# Shaping a minibinder for a Paenibacillus thioredoxin-like protein

The target is a thioredoxin-like fold domain-containing protein from Paenibacillus.

Target sequence: MSNDFLIDRTDKRVNIEYGSTGTIVFFMSKTCEKCDFTIISQYSKILYFKTYIFLDADEQFVNDIQQQFPSFQIQKSNLTVLNKELNVEAVPMVYALNKVGQIVGAGIFNTYDSLLRKISPLVEVFGTGRLSHESIS

Starting minibinder, 92 residues: MKFELIDKDDDDTYYKAEDDDLGISVYIIKIGITKYIVAVVKIKKPNISFIYLYLDGKLERIGGNAEYEDLSEESKKKIDEAFKYVKDFINQ

Backbone model:
């Protein structure tokens, strides 16, 4: 039967590093009417998980988004590759991954609240996603 | 202890159960099409939580902010009690 959505199952075509509290992966397109980056902007002000955006857009738009989110990894891609290799059938979409890349949340989001619901397993466990403080010896 | 439906979107349904006396809570996402269930089990003191995945008849711990084996016996009992709620939800 079909496999789960499995970024860590991909071969070297998807080059991603996972965060220790988890990883959030957005799938967006410049031509997608529902792809509202202000939702991601709101996310970026509140939550601090390691974050990727796979973005189907021209290089200029990718650079613009990278400047807007300097702490995120913006990966230029296209919808055909995202569908084929990552089972992304619609955008805007998000995966929440645990520290070893297993999917613990996934889905389409159209508001900040729906985004929070899709990534909620990580938020419930790790709060804002910041690593807890360094050991105080 | 009884799960309440707390939210619903196009494909997913969200449930929560709490027991304030025991200081435990269970949060469940039921993904309708795939029967993929994700459960977050939490205890309040100490603040410990785990993520469980139910898929293809298997229920596995796949995350958390602690290692179960390192927990005190009291915390293990609370986690085990909360985990029974997850199993009950799945077997209904």
């Amino acid at each position: 039967m079909s496999n789960d959505f499995l970024i860590d199952r991909t071969d070297k075509r998807v080059n991603i590093e996972y965060g220790s509290t988890g990883t959030i992966v957005f799938f967006m397109s410049k031509t997608c009417e529902k792809c509202d980056f202000t939702i991601i902007s709101q996310y970026s002000k509140i939550l601090y998980f390691k974050t990727y955006i796979f973005l189907d857009a021209d290089e200029q738009f990718v650079n613009d988004i990278q400047q807007q989110f300097p702490s995120f990894q913006i990966q230029k891609s296209n919808l055909t590759v995202l569908n084929k290799e990552l089972n992304v059938e619609a955008v805007p979409m998000v995966y929440a991954l645990n520290k070893v890349g297993q999917i613990v949340g996934a889905g389409i989001f159209n508001t900040y609240d729906s985004l929070l619901r899709k990534i909620s397993p990580l938020v419930e466990v790790f709060g804002t996603g910041r690593l807890s403080h360094e050991s105080i010896s | 202890m009884k799960f309440e439906l707390i939210d619903k979107d196009d494909d997913d349904t969200y449930y929560k159960a709490e027991d304030d006396d025991l200081g435990i809570s269970v949060y469940i996402i039921k993904i309708g099409i795939t029967k993929y269930i994700v459960a977050v089990v939490k205890i309040k003191k100490p603040n410990i939580s785990f993520i469980y995945l139910y898929l293809d008849g298997k229920l596995e711990r796949i995350g958390g902010n602690a290692e179960y084996e390192d927990l005190s016996e009291e915390s293990k009992k609370k986690i085990d009690e909360a985990f029974k709620y997850v199993k009950d939800f799945i077997n209904q």

Every structure here is predicted, and every verdict on binding is computed from those models rather than measured.

## Facing the target's helix

Does V40F in the binder strengthen or weaken the predicted complex? It weakens it greatly. On strand 4, V40 rests against target P121, whereas the mutant cannot be placed reliably on the target. The phenylalanine ring is probably too bulky. The starting design remains the template, the best design so far, on which each mutant is built.

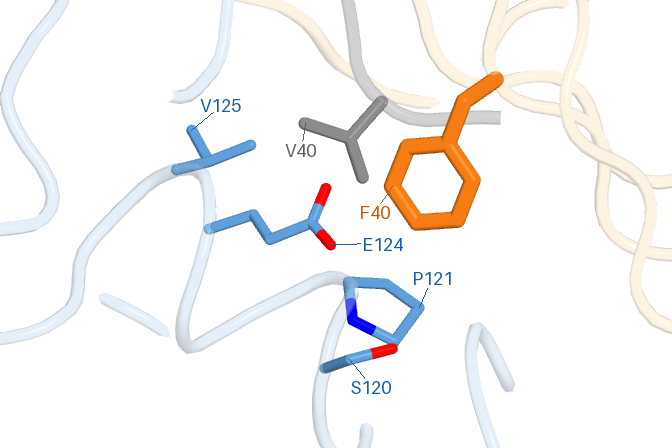
V40F with target S120, P121, E124 and V125, showing the old side chain in gray, the new in orange and target residues in blue. The close-ups each come from a single predicted structure, whose polar contacts are dashed; the text counts only contacts that most of the models share.

Can you tell whether K42Q improves or worsens predicted binding? It worsens it sharply. K42, also on strand 4, forms a salt bridge with target E124 and hydrogen-bonds to its backbone. Neutral glutamine cannot supply the charge pair, which may be why no dependable binding mode emerges.

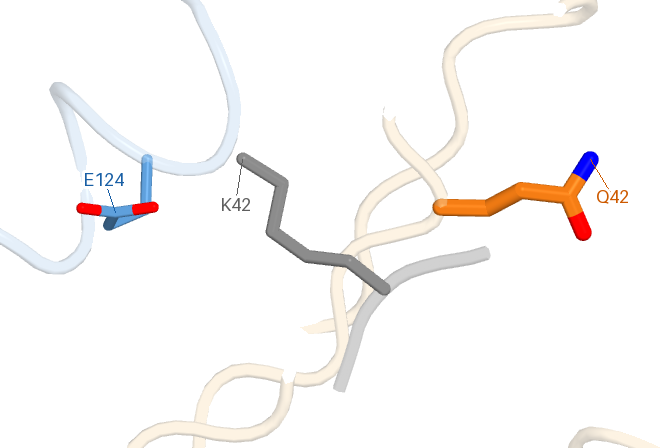
K42Q laid onto the template's pose, beside target E124.

## Toward the edges of the binder's sheet

Is predicted binding preserved in the I62V mutant? Preserved and greatly improved, so this becomes the template. On strand 6, valine keeps the backbone hydrogen bond to target N98 and the contact with Q102, but gives up V104. The binder shifts, and its K42 settles against target E124. Trimming one carbon may let the whole sheet seat better.

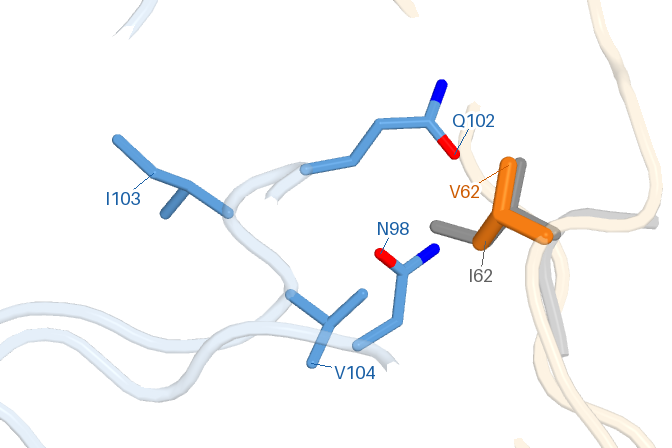
I62V among target N98, Q102, I103 and V104.

Does D12P strengthen or weaken the modelled complex? It weakens it severely. On strand 2, a salt bridge to target K118 becomes simple contact. The binder moves, and its Y27 loses a hydrogen bond to target S120. Proline, rigid and lacking a backbone NH, plausibly distorts the strand.

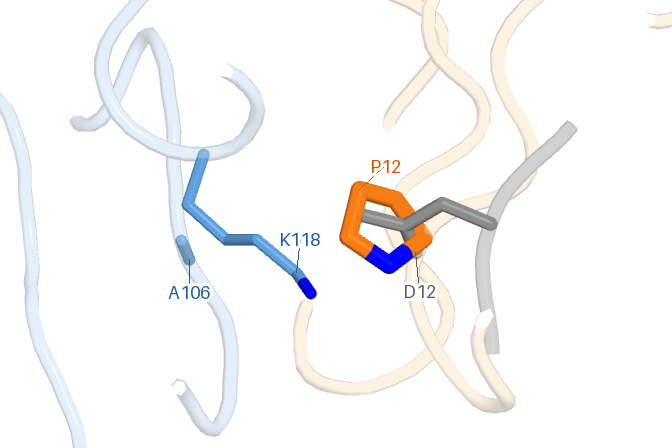
D12P near target A106 and K118.

Is G64L expected to improve or worsen binding? Neither; it looks neutral and is not kept. At this strand 6 position, both residues only graze target V125 and F126. As the binder shifts, its I33 and S49 gain contacts while Y27 loses some, perhaps an even trade.

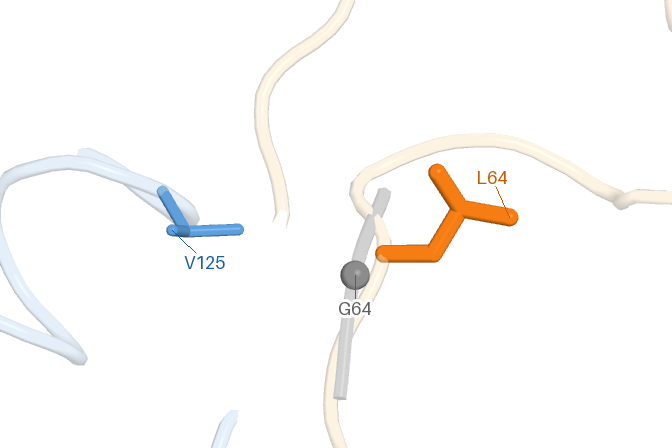
G64L beside target V125.

Is predicted binding preserved with V62L? No, it is reduced. Leucine retains the backbone bond to target N98 but leans on V104 in place of Q102. Isoleucine also reaches V104, suggesting that extra reach here is no advantage.

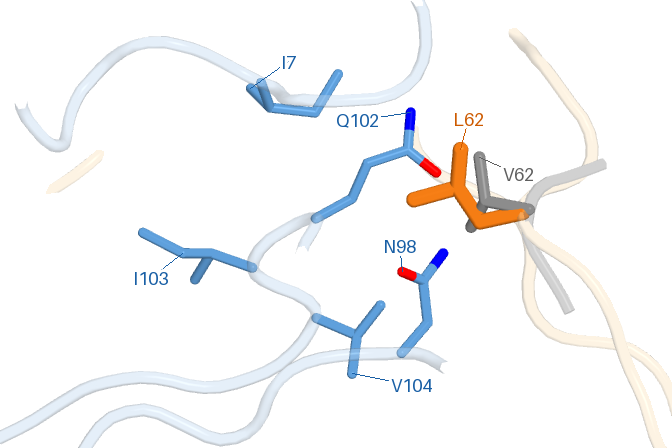
V62L with target I7, N98, Q102, I103 and V104.

Does V62Y strengthen or weaken the predicted complex? It weakens it greatly. Tyrosine keeps valine's links to target N98 and Q102, yet binder K42 no longer nestles against target E124. The large ring may disturb how the sheet sits.

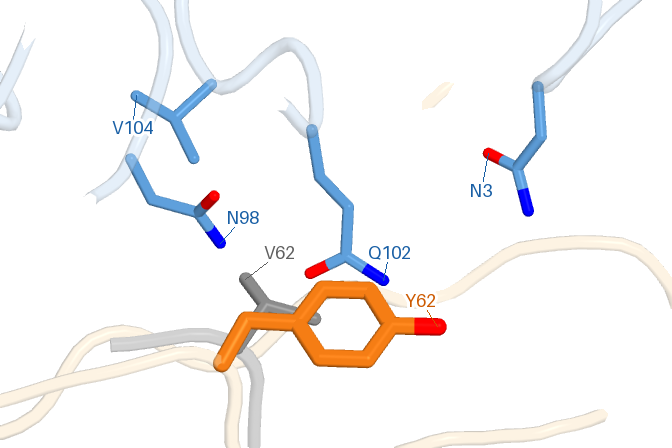
V62Y with target N3, N98, Q102 and V104.

Can you tell whether V62Q improves or worsens computed binding? It worsens it. Contacts with target N98 and Q102 persist, and binder I33 even gains target A106, so the contacts do not explain the drop. Valine, the smallest residue tried here, stays.

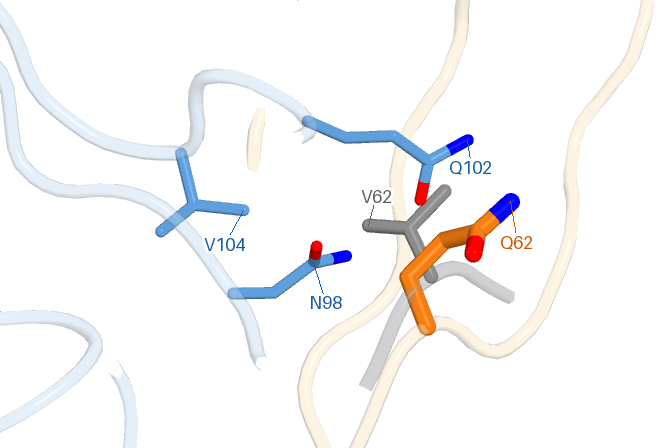
V62Q near target N98, Q102 and V104.

## The middle of the sheet

Is predicted binding preserved in the S49W mutant? No, it is drastically reduced. The small serine on strand 5 just brushes target E124 and V125, and with tryptophan the models find no convincing arrangement. There is probably too little room for an indole ring.

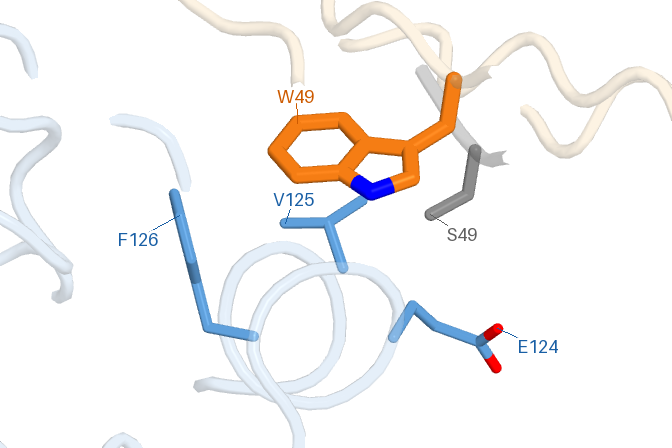
S49W with target E124, V125 and F126.

Does I51F strengthen or weaken the modelled complex? It weakens it sharply. I51, on strand 5, fits against a hydrophobic patch of target V104, P121 and V125. Phenylalanine gains L122 and F126 but loses V104, and the binder shifts. Its bulk seems to cost more in overall fit than the new contacts repay.

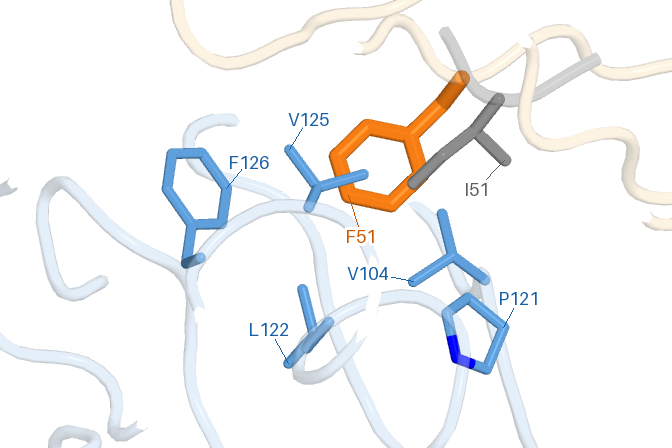
I51F among target V104, P121, L122, V125 and F126.

Is I51V expected to improve or worsen binding? It worsens it greatly. Valine loses target V104 and only skims P121 and V125, and gains elsewhere do not compensate. With both a larger and a smaller residue faring poorly, this patch appears to suit isoleucine's size.

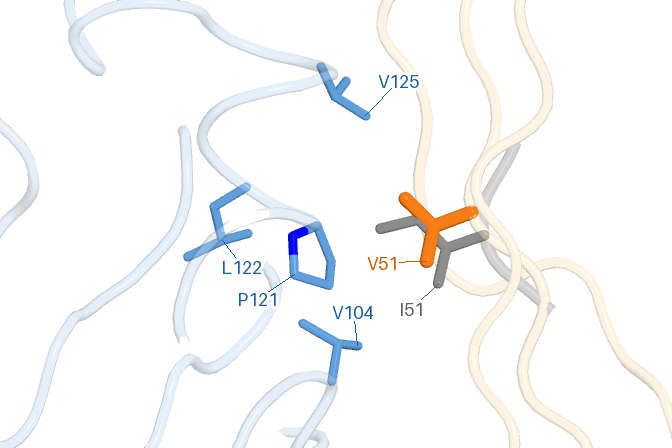
I51V with target V104, P121, L122 and V125.

Is predicted binding preserved with I29R? No, it is reduced. On strand 3, arginine keeps the contact with target P121 and adds a hydrogen bond to S120. However, binder Y27 loses its own hold on that serine, and binder V40 parts from target E124. The new bond may merely replace an existing one, while confining a long, charged side chain.

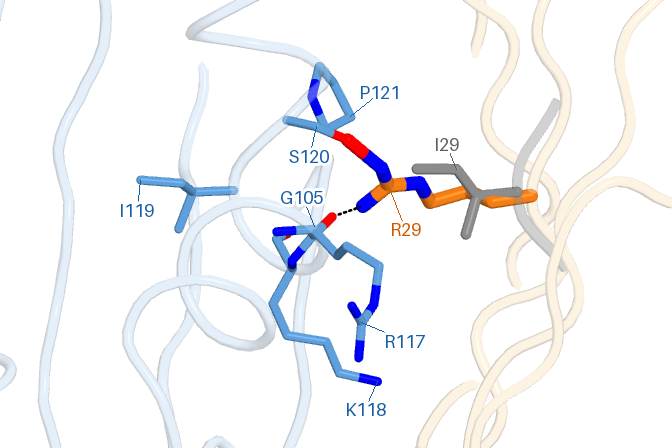
I29R with target G105, R117, K118, S120 and P121.

## Around strands 2 and 3

Does I33V strengthen or weaken the predicted complex? It does neither, and the template stands. In this loop, isoleucine has no consistent partner, while valine meets target M93. Binder T34 and E60 gain contacts as K42 and N65 lose some, changes that may cancel.

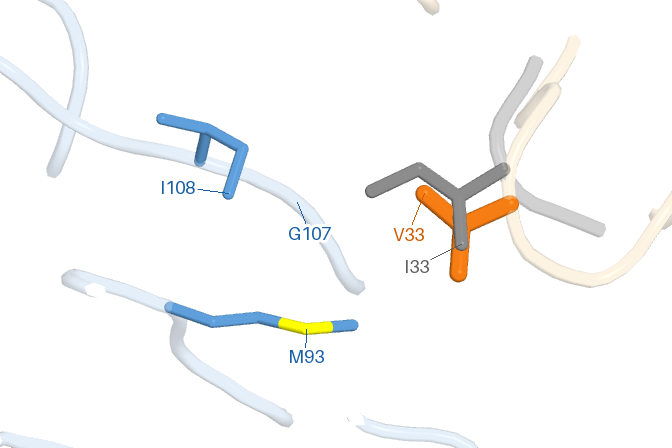
I33V near target M93, G107 and I108.

Can you tell whether D12N improves or worsens predicted binding? It improves it, and joins I62V in the template. Asparagine gives up the salt bridge but still lies against target K118, and it hydrogen-bonds to the backbone of target A106. Next door, binder D11 gains contact with target G107 and a hydrogen bond to the I108 backbone. Unlike aspartate or proline, asparagine has a side-chain hydrogen bond donor, which likely suits this target strand.

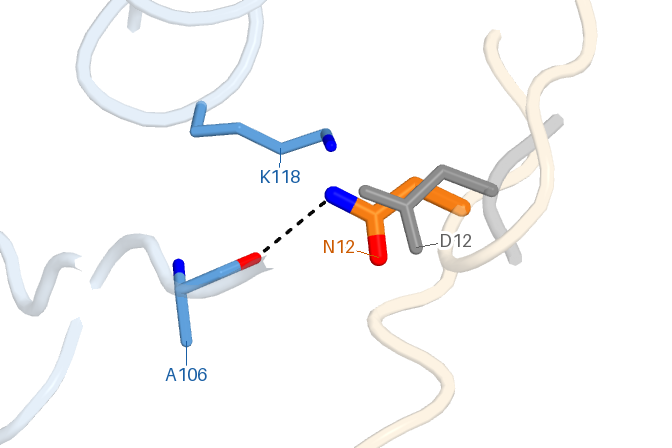
D12N beside target A106 and K118.

Is computed binding preserved in the G23R mutant? Preserved and improved, so this substitution is carried forward too. Glycine on strand 3 makes no lasting contact, and arginine only grazes target E124. The binder shifts, however: its S25 and Y27 now hydrogen-bond to that glutamate, while its D11, I29 and I31 shed some contacts. The benefit is probably indirect, though positive charge near E124 may help.

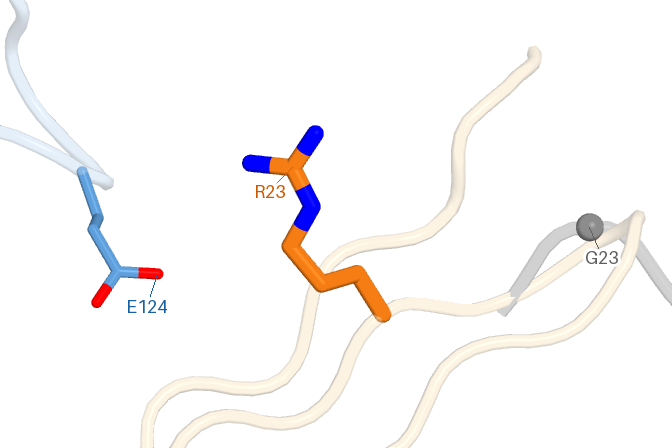
G23R near target E124, with the previous binder laid onto the new pose.

Does G32N strengthen or weaken the modelled complex? It does neither, so glycine stays. Where this loop hardly reaches target E89 in the template, asparagine rests against it and hydrogen-bonds to the backbone of target N87. Binder I31 meanwhile trades target Y95 and I103 for M93, possibly offsetting the gain.

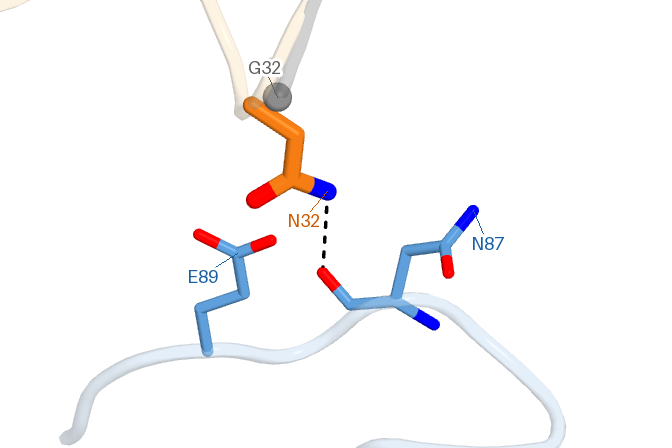
G32N with target N87 and E89.

## Along strand 4

Is V40K expected to improve or worsen binding? It worsens it severely. In the template, V40 touches target P121 and E124. Lysine forms a salt bridge with E124 and reaches V125, but leaves P121, while binder S25 and Y27 lose their hydrogen bonds to the glutamate. As with phenylalanine, a larger residue seems to disrupt a snug site.

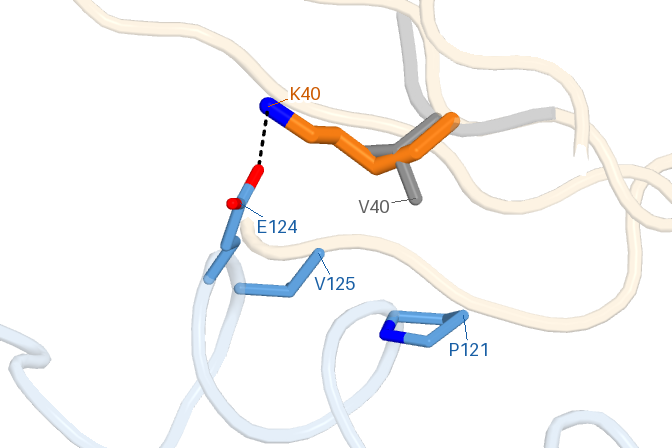
V40K among target P121, E124 and V125.

Is predicted binding preserved with Y36W? Yes, essentially preserved, and the template is unchanged. Either aromatic ring lies against target I103. Binder T34 gains a hydrogen bond to target N87, while binder I31 swaps target Y95 and I103 for M93, apparently to no net effect.

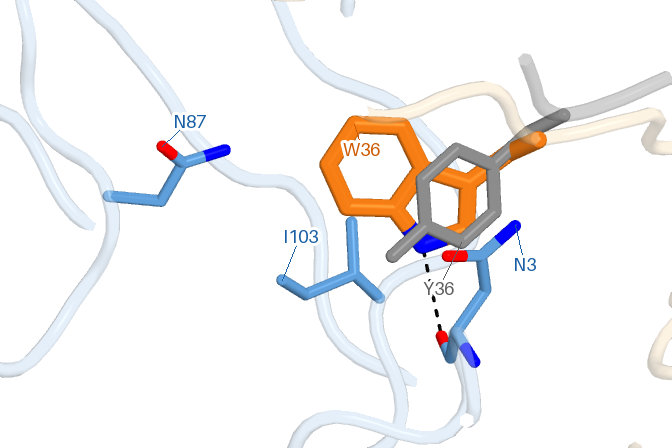
Y36W with target N3, N87 and I103.

## The whole interface

The best design carries I62V, D12N and G23R, and is predicted to bind far better than the start.

Final sequence: MKFELIDKDDDNTYYKAEDDDLRISVYIIKIGITKYIVAVVKIKKPNISFIYLYLDGKLERVGGNAEYEDLSEESKKKIDEAFKYVKDFINQ

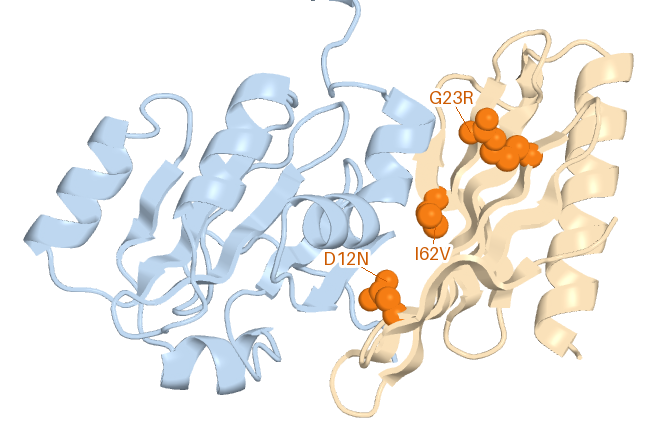
The final complex, with the target in pale blue, the binder in pale orange and the side chains of binder N12, R23 and V62 as orange spheres.

The predictions favor a closely fitted hydrophobic center, with binder V38, V40 and I51 covering target V104, P121 and V125. Size matters here: isoleucine is preferred at binder position 51, valine at 40, small serine at 49, and valine at 62, whose backbone bonds to target N98. Alongside, binder I29 and I31 cover the target strand around A106, and either tyrosine or tryptophan serves at 36.

Around that center, the models favor polar partners. Binder D7, D9 and D11 pair with target R117 and K118, while binder N12 and D11 bond to the target's backbone. Target E124 takes hydrogen bonds from binder S25 and Y27. Positive residues are preferred at binder positions 23 and 42, although neither holds a firm contact in the final model.

The predictions argue against bulky residues at binder positions 40, 49, 51 and 62, a shorter side chain at 51, proline at 12, and long charged residues at 29 or 40, whose new polar contacts come at the expense of existing ones.